# Editing a minibinder against a metal-sulfur cluster assembly factor

The target is a metal-sulfur cluster assembly factor from a Dehalococcoidia bacterium.

Target sequence: MEEITKEELVEVIRAQLQDVYDPEFGFNIIELGLVYDIQVNDGVAEITMTFTTPFCPYGPALIEQTRLKVLEIPEITDVKVNITFDPPWDPRVHASEDVKLLLGMTGITSLLAGGGEDLD

Starting binder: SDVERAMRIYKRRSRFREIAIAEALAIYERAAKTSAEMRVMLAMFRRAIPEIRAMWRRVRRRLEEMLRAERRQ

Co-folded model of the target and the binder:
């Protein structure tokens, strides 16, 4: 039986993260485009990700959900989650077509800015 | 139509949003037992929940209006 490659393990991690849902949107963090990078070395996963807003009240919970979900993978012994806002999250660039359709059609992105433009 | 597709996406995601809210609450409630910082985060998240739900009610109403407008065509 062949050993799982690093590239295969990254894809297992990515698939696992599809079960981590953002409590504001109800989309998973992969389809939202919140996960910028996945690295794995010697059983240690390093996840680089962002939030939909810089000071979201559910950020720590989302980090913990991410860590716990990746730790379910037998080959993973430790998980580091790095939060970045460079680049800032932009659903027009980062998100799936389903997310783009719903958010674009309803103008929801402006509402989430918190201090931004009024929505209709 | 794109409006019908958006409504299906909205409906499918509302269940997952509520599950995710419950999971986040469980994490914060556990952490808040031993962390003052997490007690503050829990309080902040609890205040955010009704705002999240209100936003999605507004989204649903807008999609319903758009769908009714298409059907009058």
């Amino acid at each position: 039986m062949e050993e799982i490659t690093k590239e295969e393990l990254v894809e297992v991690i990515r698939a696992q993260l599809q079960d981590v849902y953002d409590p504001e949107f109800g989309f998973n963090i992969i389809e939202l485009g919140l996960v910028y990078d996945i690295q794995v070395n010697d059983g240690v996963a390093e996840i680089t990700m962002t939030f939909t807003t810089p000071f979201c009240p559910y950020g720590p919970a989302l980090i913990e959900q991410t860590r716990l979900k990746v730790l379910e993978i037998p080959e993973i012994t430790d998980v580091k989650v790095n939060i970045t806002f460079d680049p800032p999250w932009d659903p027009r660039v980062h998100a799936s077509e389903d997310v783009k359709l719903l958010l674009g059609m309803t103008g929801i992105t402006s509402l989430l800015a918190g201090g931004g433009e009024d929505l209709d | 139509s794109d409006v019908e597709r958006a409504m299906r996406i909205y409906k499918r995601r509302s269940r997952f949003r509520e599950i995710a809210i419950a999971e986040a609450l469980a994490i914060y409630e556990r952490a808040a037992k031993t962390s003052a910082e997490m007690r503050v985060m829990l309080a902040m998240f609890r205040r955010a929940i009704p705002e999240i739900r209100a936003m999605w009610r507004r989204v649903r109403r807008r999609l319903e209006e758009m769908l009714r407008a298409e059907r009058r065509q």

All structures and binding effects described here are computed, and only experiments could confirm them.

## Step 1: R5D and E23G

In the binder's first helix, Arg5 forms a salt bridge with target Asp98 and rests against target Leu101, while Glu23 grazes target Gln65. With R5D and E23G, predicted binding is essentially unchanged, so the starting design remains the current lead. Asp5 loses the bridge and only brushes Leu101, suggesting that this ion pair is dispensable.

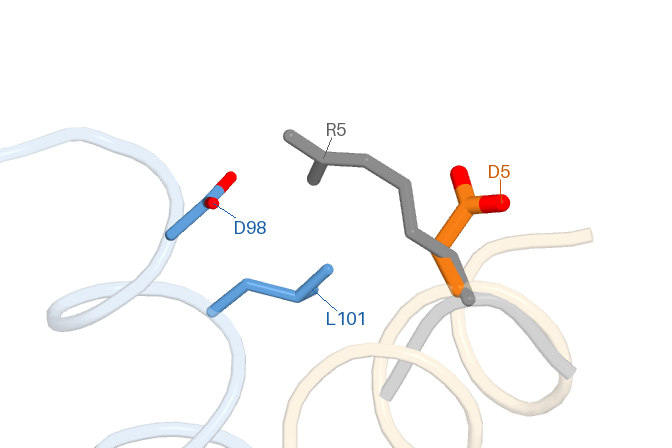
R5D beside target Asp98 and Leu101, with the old side chain gray, the new one orange and target residues blue. Throughout, dashed lines are the polar contacts of just the one model drawn; the text goes by what most predictions agree on, which may be fewer bonds.

## Step 2: I21Y

I21Y replaces a first-helix isoleucine that lies against target Pro23. The variant scores below the current lead. Tyr21 keeps the proline contact, but binder Arg17 loses target Glu24, so the bulky ring may disturb the fit along this target loop.

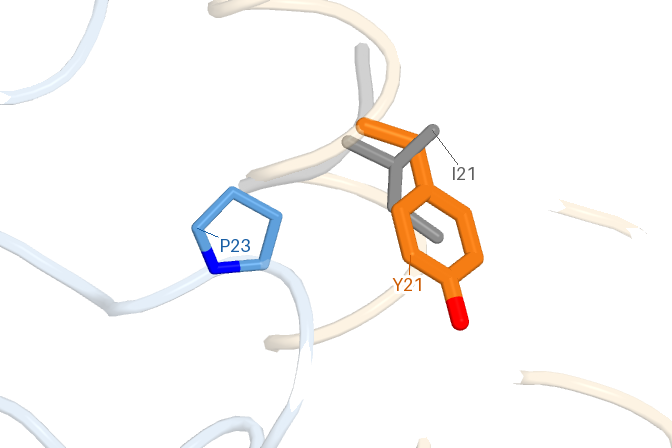
I21Y with target Pro23.

## Step 3: Y28K and W56D

Binder Tyr28 hydrogen-bonds to the backbone of target Pro57 and contacts Tyr58, Pro60 and Ala61. In the second helix, binder Trp56 hydrogen-bonds to the backbone of target Glu24 and touches Phe25 and Leu102. Together, Y28K and W56D are predicted to be severely damaging. The complex cannot be modelled reliably. Charges probably suit these largely nonpolar surfaces poorly, though either edit could be responsible.

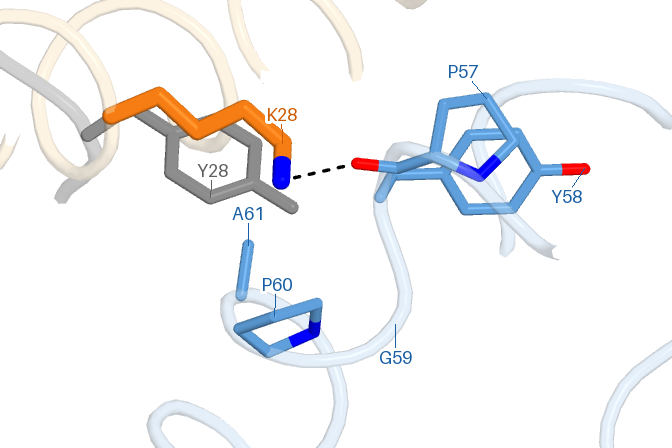
Y28K with target residues Pro57 through Ala61.

## Step 4: A20V and A48G

Binder Ala20 sits against target Tyr21 and Pro23, and binder Ala48 skims target Pro57. Combining A20V with A48G reduces predicted binding. Val20 keeps both partners, but Gly48 has none, and binder Ile9, Arg13 and Arg17 give up contacts. Valine may crowd the loop, or glycine may loosen the second helix.

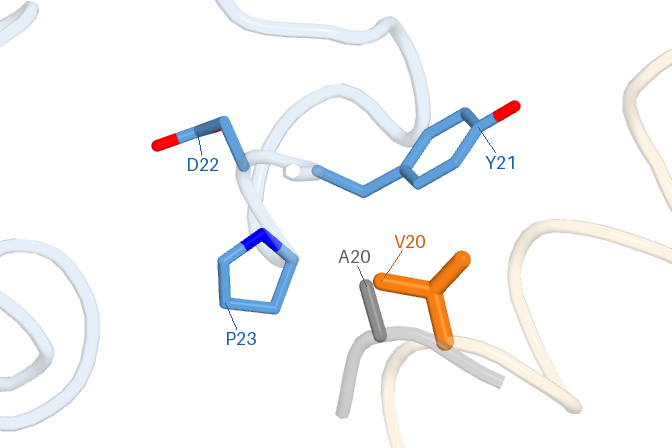
A20V with target Tyr21, Asp22 and Pro23.

## Step 5: F16K and M41Y

Phe16, in the binder's first helix, contacts target Tyr21; Met41, in the second, contacts target Pro57 and Pro60. With F16K and M41Y, predicted binding is improved, and both edits enter the current lead. The new residues keep the same partners, and binder Met44 now reaches Pro57. Aromatic rings often stack well on proline, which could favor Tyr41, but neither edit is tested alone.

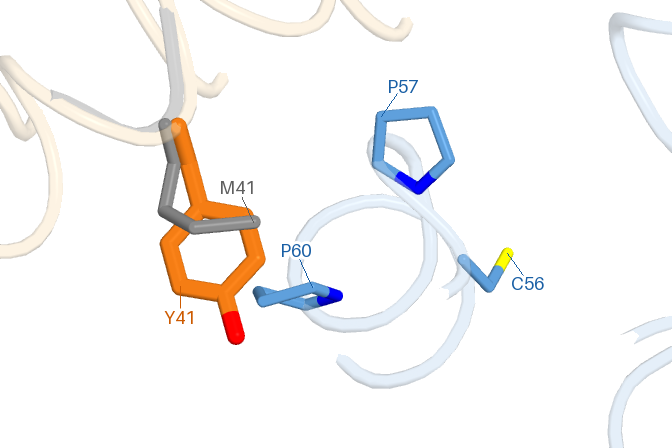
M41Y with target Cys56, Pro57 and Pro60.

## Step 6: F45W and I52W

F45W and I52W alter the second helix, where Phe45 touches target Pro23 and Tyr58, and Ile52 touches target Glu24. The pair scores far below the current lead. Those contacts persist and Trp52 adds Pro23, while binder Arg17 loses Glu24. Two large indole rings may be more than this space accommodates.

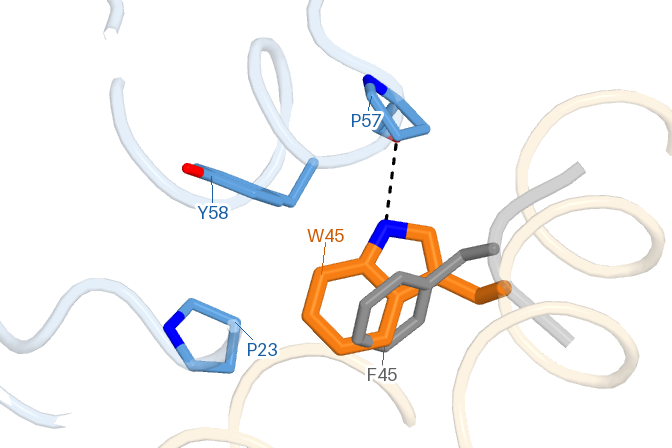
F45W with target Pro23, Pro57 and Tyr58.

## Step 7: D2P and R58K

Binder Asp2 meets target Leu101, and binder Arg58 lightly touches target Asp120. D2P with R58K is predicted to be neutral and is not retained. Pro2 grazes Leu101 and Met105, and Lys58 has no lasting partner. Both positions appear peripheral, and proline is usually accepted at the start of a helix.

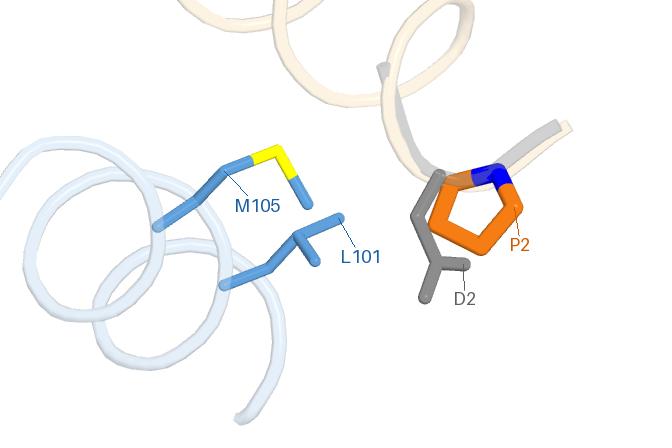
D2P with target Leu101 and Met105.

## Step 8: A31G

A31G removes the methyl group of a first-helix alanine with no persistent target contact. The variant scores level with the current lead, which is kept. Gly31 is likewise out of contact, and although binder Arg17 gains target Phe25, this brings no evident benefit.

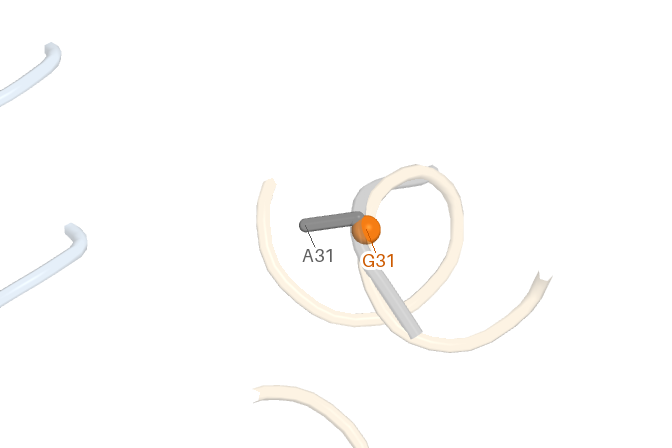
A31G, with no target residue near enough to be drawn.

## Step 9: M38W

M38W replaces a second-helix methionine lying against target Pro60. The edit is predicted to be deleterious. Trp38 still touches Pro60 and binder Val59 picks up target Ile108, but binder Tyr41 loses target Pro57. The larger ring may displace its neighbor.

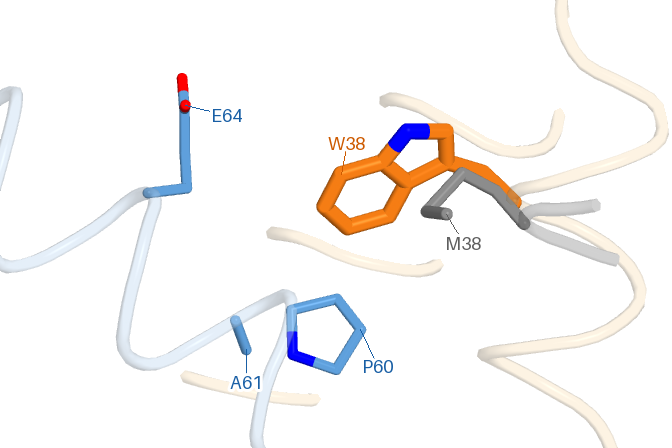
M38W with target Pro60, Ala61 and Glu64.

## Step 10: E23L and M66Y

Binder Glu23 has marginal contact with target Gln65, and Met66, late in the second helix, leans on target Met105. E23L and M66Y leave predicted binding unchanged and are not adopted. Each new side chain reproduces the old contact, consistent with permissive positions at the rim.

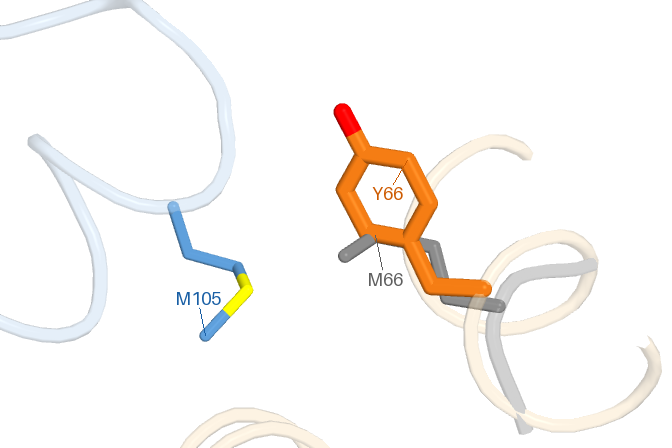
M66Y with target Met105.

## Step 11: K16L and E51R

K16L changes the binder lysine beside target Tyr21, and E51R reverses a second-helix charge that has no regular target partner. The pair is predicted to be tolerated, with no gain over the current lead. Leu16 still meets Tyr21, and Arg51 stays out of contact, so neither charge seems important.

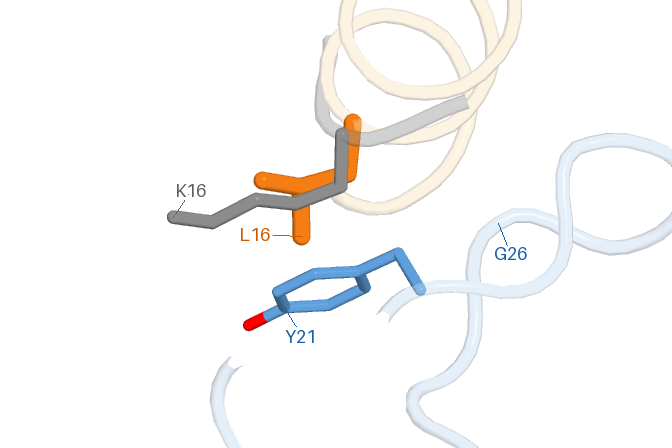
K16L with target Tyr21 and Gly26.

## Step 12: R12M and F45P

Binder Arg12 makes no sustained target contact here, whereas binder Phe45 touches target Pro23 and Tyr58. The design carrying R12M and F45P is inferior by the score. Pro45 trades Pro23 for Pro57 and makes a backbone hydrogen bond to Tyr58. Despite some new contacts, binder Met38, Tyr41 and Met44 lose packing against the target's prolines, plausibly because proline distorts the second helix.

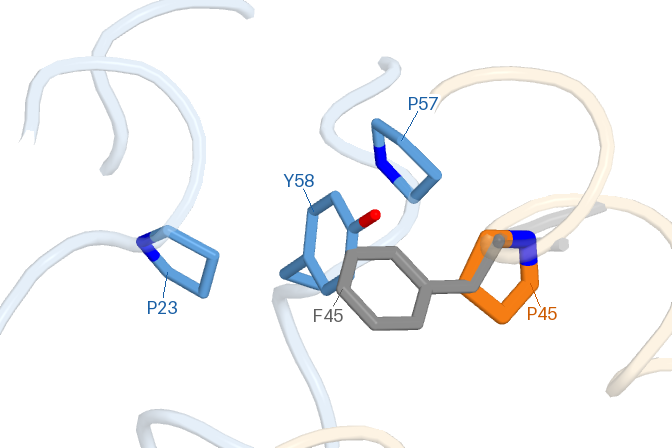
F45P with target Pro23, Pro57 and Tyr58.

## Step 13: L63K

Leu63, in the second helix, nestles against target Met105 and Thr106. L63K sharply reduces predicted binding. Lys63 contacts target Leu102 instead, and binder Arg13, Arg17 and Ile21 lose contacts with the target loop around Glu24. A charge on this hydrophobic patch probably shifts the whole binder.

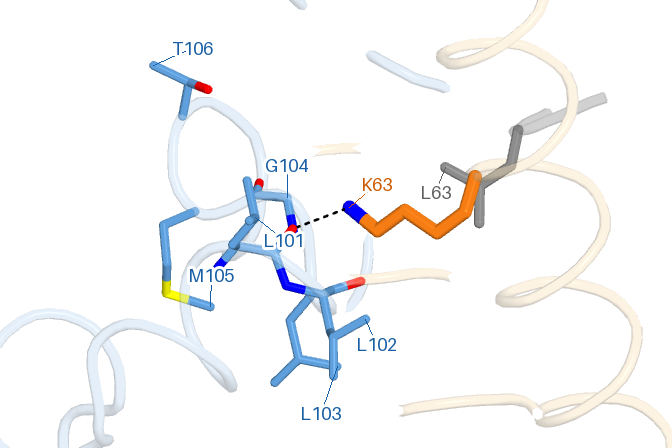
L63K with target residues Leu101 through Thr106.

## Step 14: R5H and M66Y

R5H alters the binder arginine that pairs with target Asp98 and touches Leu101, while M66Y revisits the methionine beside target Met105. The combination is predicted to be neutral and is set aside. His5 hydrogen-bonds to Asp98, and the nonpolar contacts remain. Again, the salt bridge appears optional.

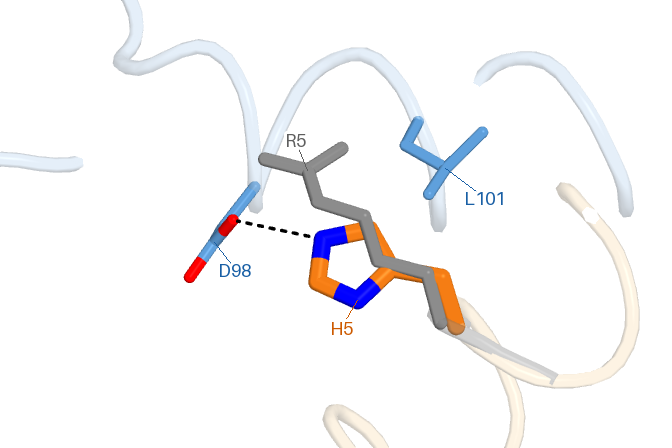
R5H with target Asp98 and Leu101.

## Step 15: R58K

R58K is now made alone, at the binder arginine that skims target Asp120. Predicted binding is unchanged, as is the current lead. Lys58 keeps the positive charge and brushes target Leu119 and Asp120, contacts that are probably too slight to matter.

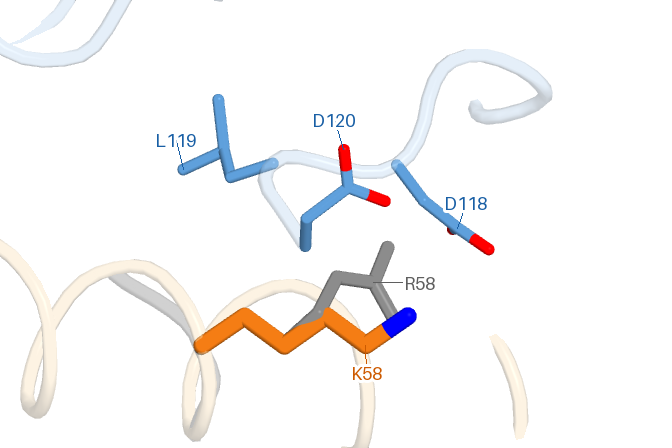
R58K with target Asp118, Leu119 and Asp120.

## Step 16: K16L

On its own, K16L replaces the binder lysine next to target Tyr21. It scores alongside the current lead and is not carried forward. Leu16 preserves the contact, suggesting that an aliphatic chain suffices, charged or not.

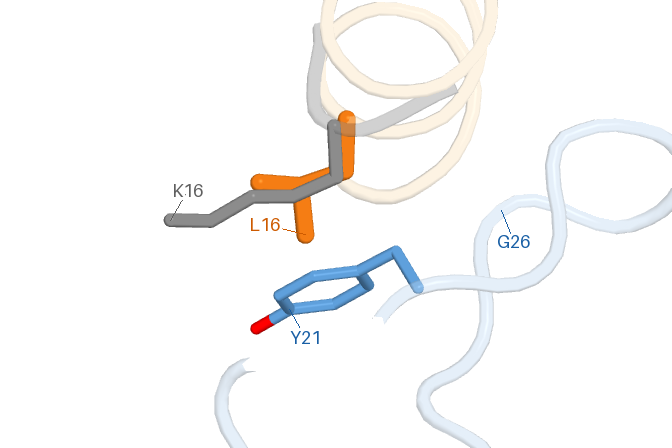
K16L with target Tyr21 and Gly26.

## Step 17: F45Y and A48G

F45Y adds a hydroxyl to the binder ring that touches target Pro23 and Tyr58, and A48G trims the binder alanine near target Pro57. The result scores below the current lead. Tyr45 keeps both partners, while Gly48 has none. A48G also appears in the unfavorable step 4, which casts suspicion on the glycine without isolating it.

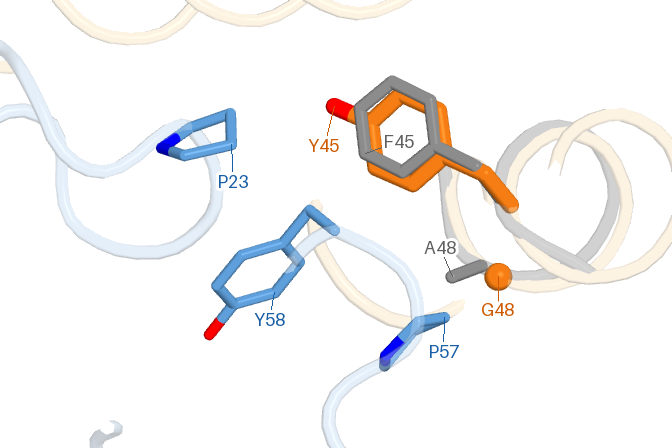
F45Y and A48G with target Pro23, Pro57 and Tyr58.

## Step 18: I21Q and Y28L

Binder Ile21 lies against target Pro23. Binder Tyr28 now hydrogen-bonds to the backbones of target Pro57 and Ala61 and contacts Tyr58, Pro60 and Ala61. I21Q with Y28L is predicted to be beneficial, and this variant becomes the current lead.

Gln21 keeps the Pro23 contact and adds a hydrogen bond to its backbone, while Leu28 touches only Ala61. Binder Lys16, Arg17 and Phe45 gain target Gly26, Phe25 and Pro57, respectively. The new hydrogen bond or the smaller residue at 28 may seat the binder better; their contributions cannot be separated.

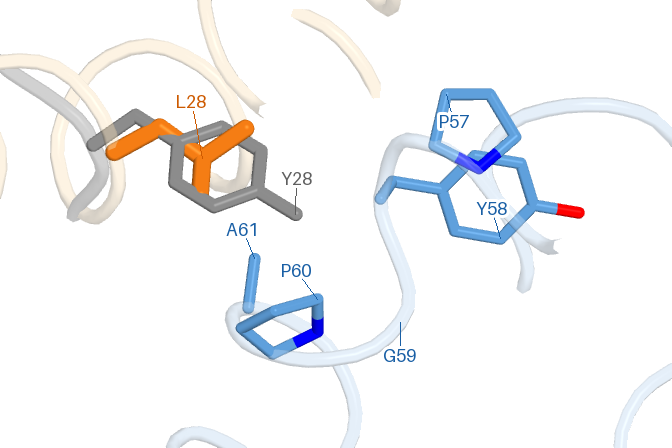
Y28L with target residues Pro57 through Ala61.

## Step 19: R13T

Arg13, in the first helix, contacts target Gly26 and Phe27 and forms a salt bridge with target Glu31. The R13T variant is superior by the score and takes over as the current lead. Thr13 keeps both loop contacts without the bridge. A compact side chain may fit this loop more easily, although the contacts alone do not explain the gain.

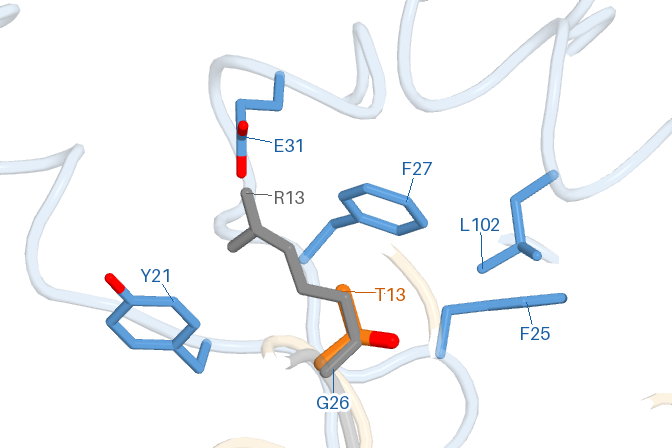
R13T with target Tyr21, Phe25, Gly26, Phe27, Glu31 and Leu102.

## The resulting design

The best design carries R13T, F16K, I21Q, Y28L and M41Y. It scores far above the starting binder, and its interface is predicted with confidence.

Final binder: SDVERAMRIYKRTSRKREIAQAEALAILERAAKTSAEMRVYLAMFRRAIPEIRAMWRRVRRRLEEMLRAERRQ

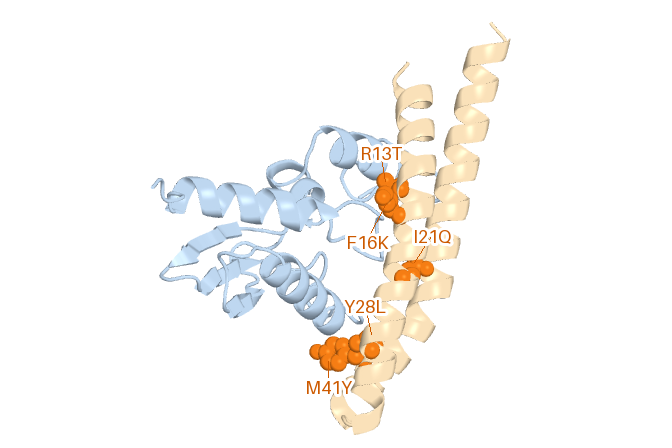
The final complex, with the target pale blue, the binder pale orange and side chains that differ from the start as orange spheres.

## What the target asks of a binder

The predictions favor close, mostly nonpolar packing on three target regions. Along the loop from Tyr21 to Phe27, they favor compact Thr13 and Ala20 on the binder, an aliphatic chain at 16, and backbone hydrogen bonds from Gln21 and Trp56. Over target Pro57 to Ala61, the preferred binder set is Leu28, Met38, Tyr41 and Phe45. Against the target helix bearing Leu102 and Met105, binder position 63 is best kept hydrophobic, as leucine. Only the preferences at 13, 16, 21, 38 and 63 draw on single edits, and Gln21 itself is tested only in a pair.

Binder positions 2, 5, 23, 31, 51, 58 and 66 tolerate the substitutions tried, and the salt bridges from Arg5 and Arg13 appear unnecessary. The predictions argue against lysine at 63, tyrosine at 21 and tryptophan at 38. Less certainly, since these edits come in pairs, they also discourage charges at 28 and 56, extra bulk at 20, 45 and 52, and proline at 45 or glycine at 48 within the second helix.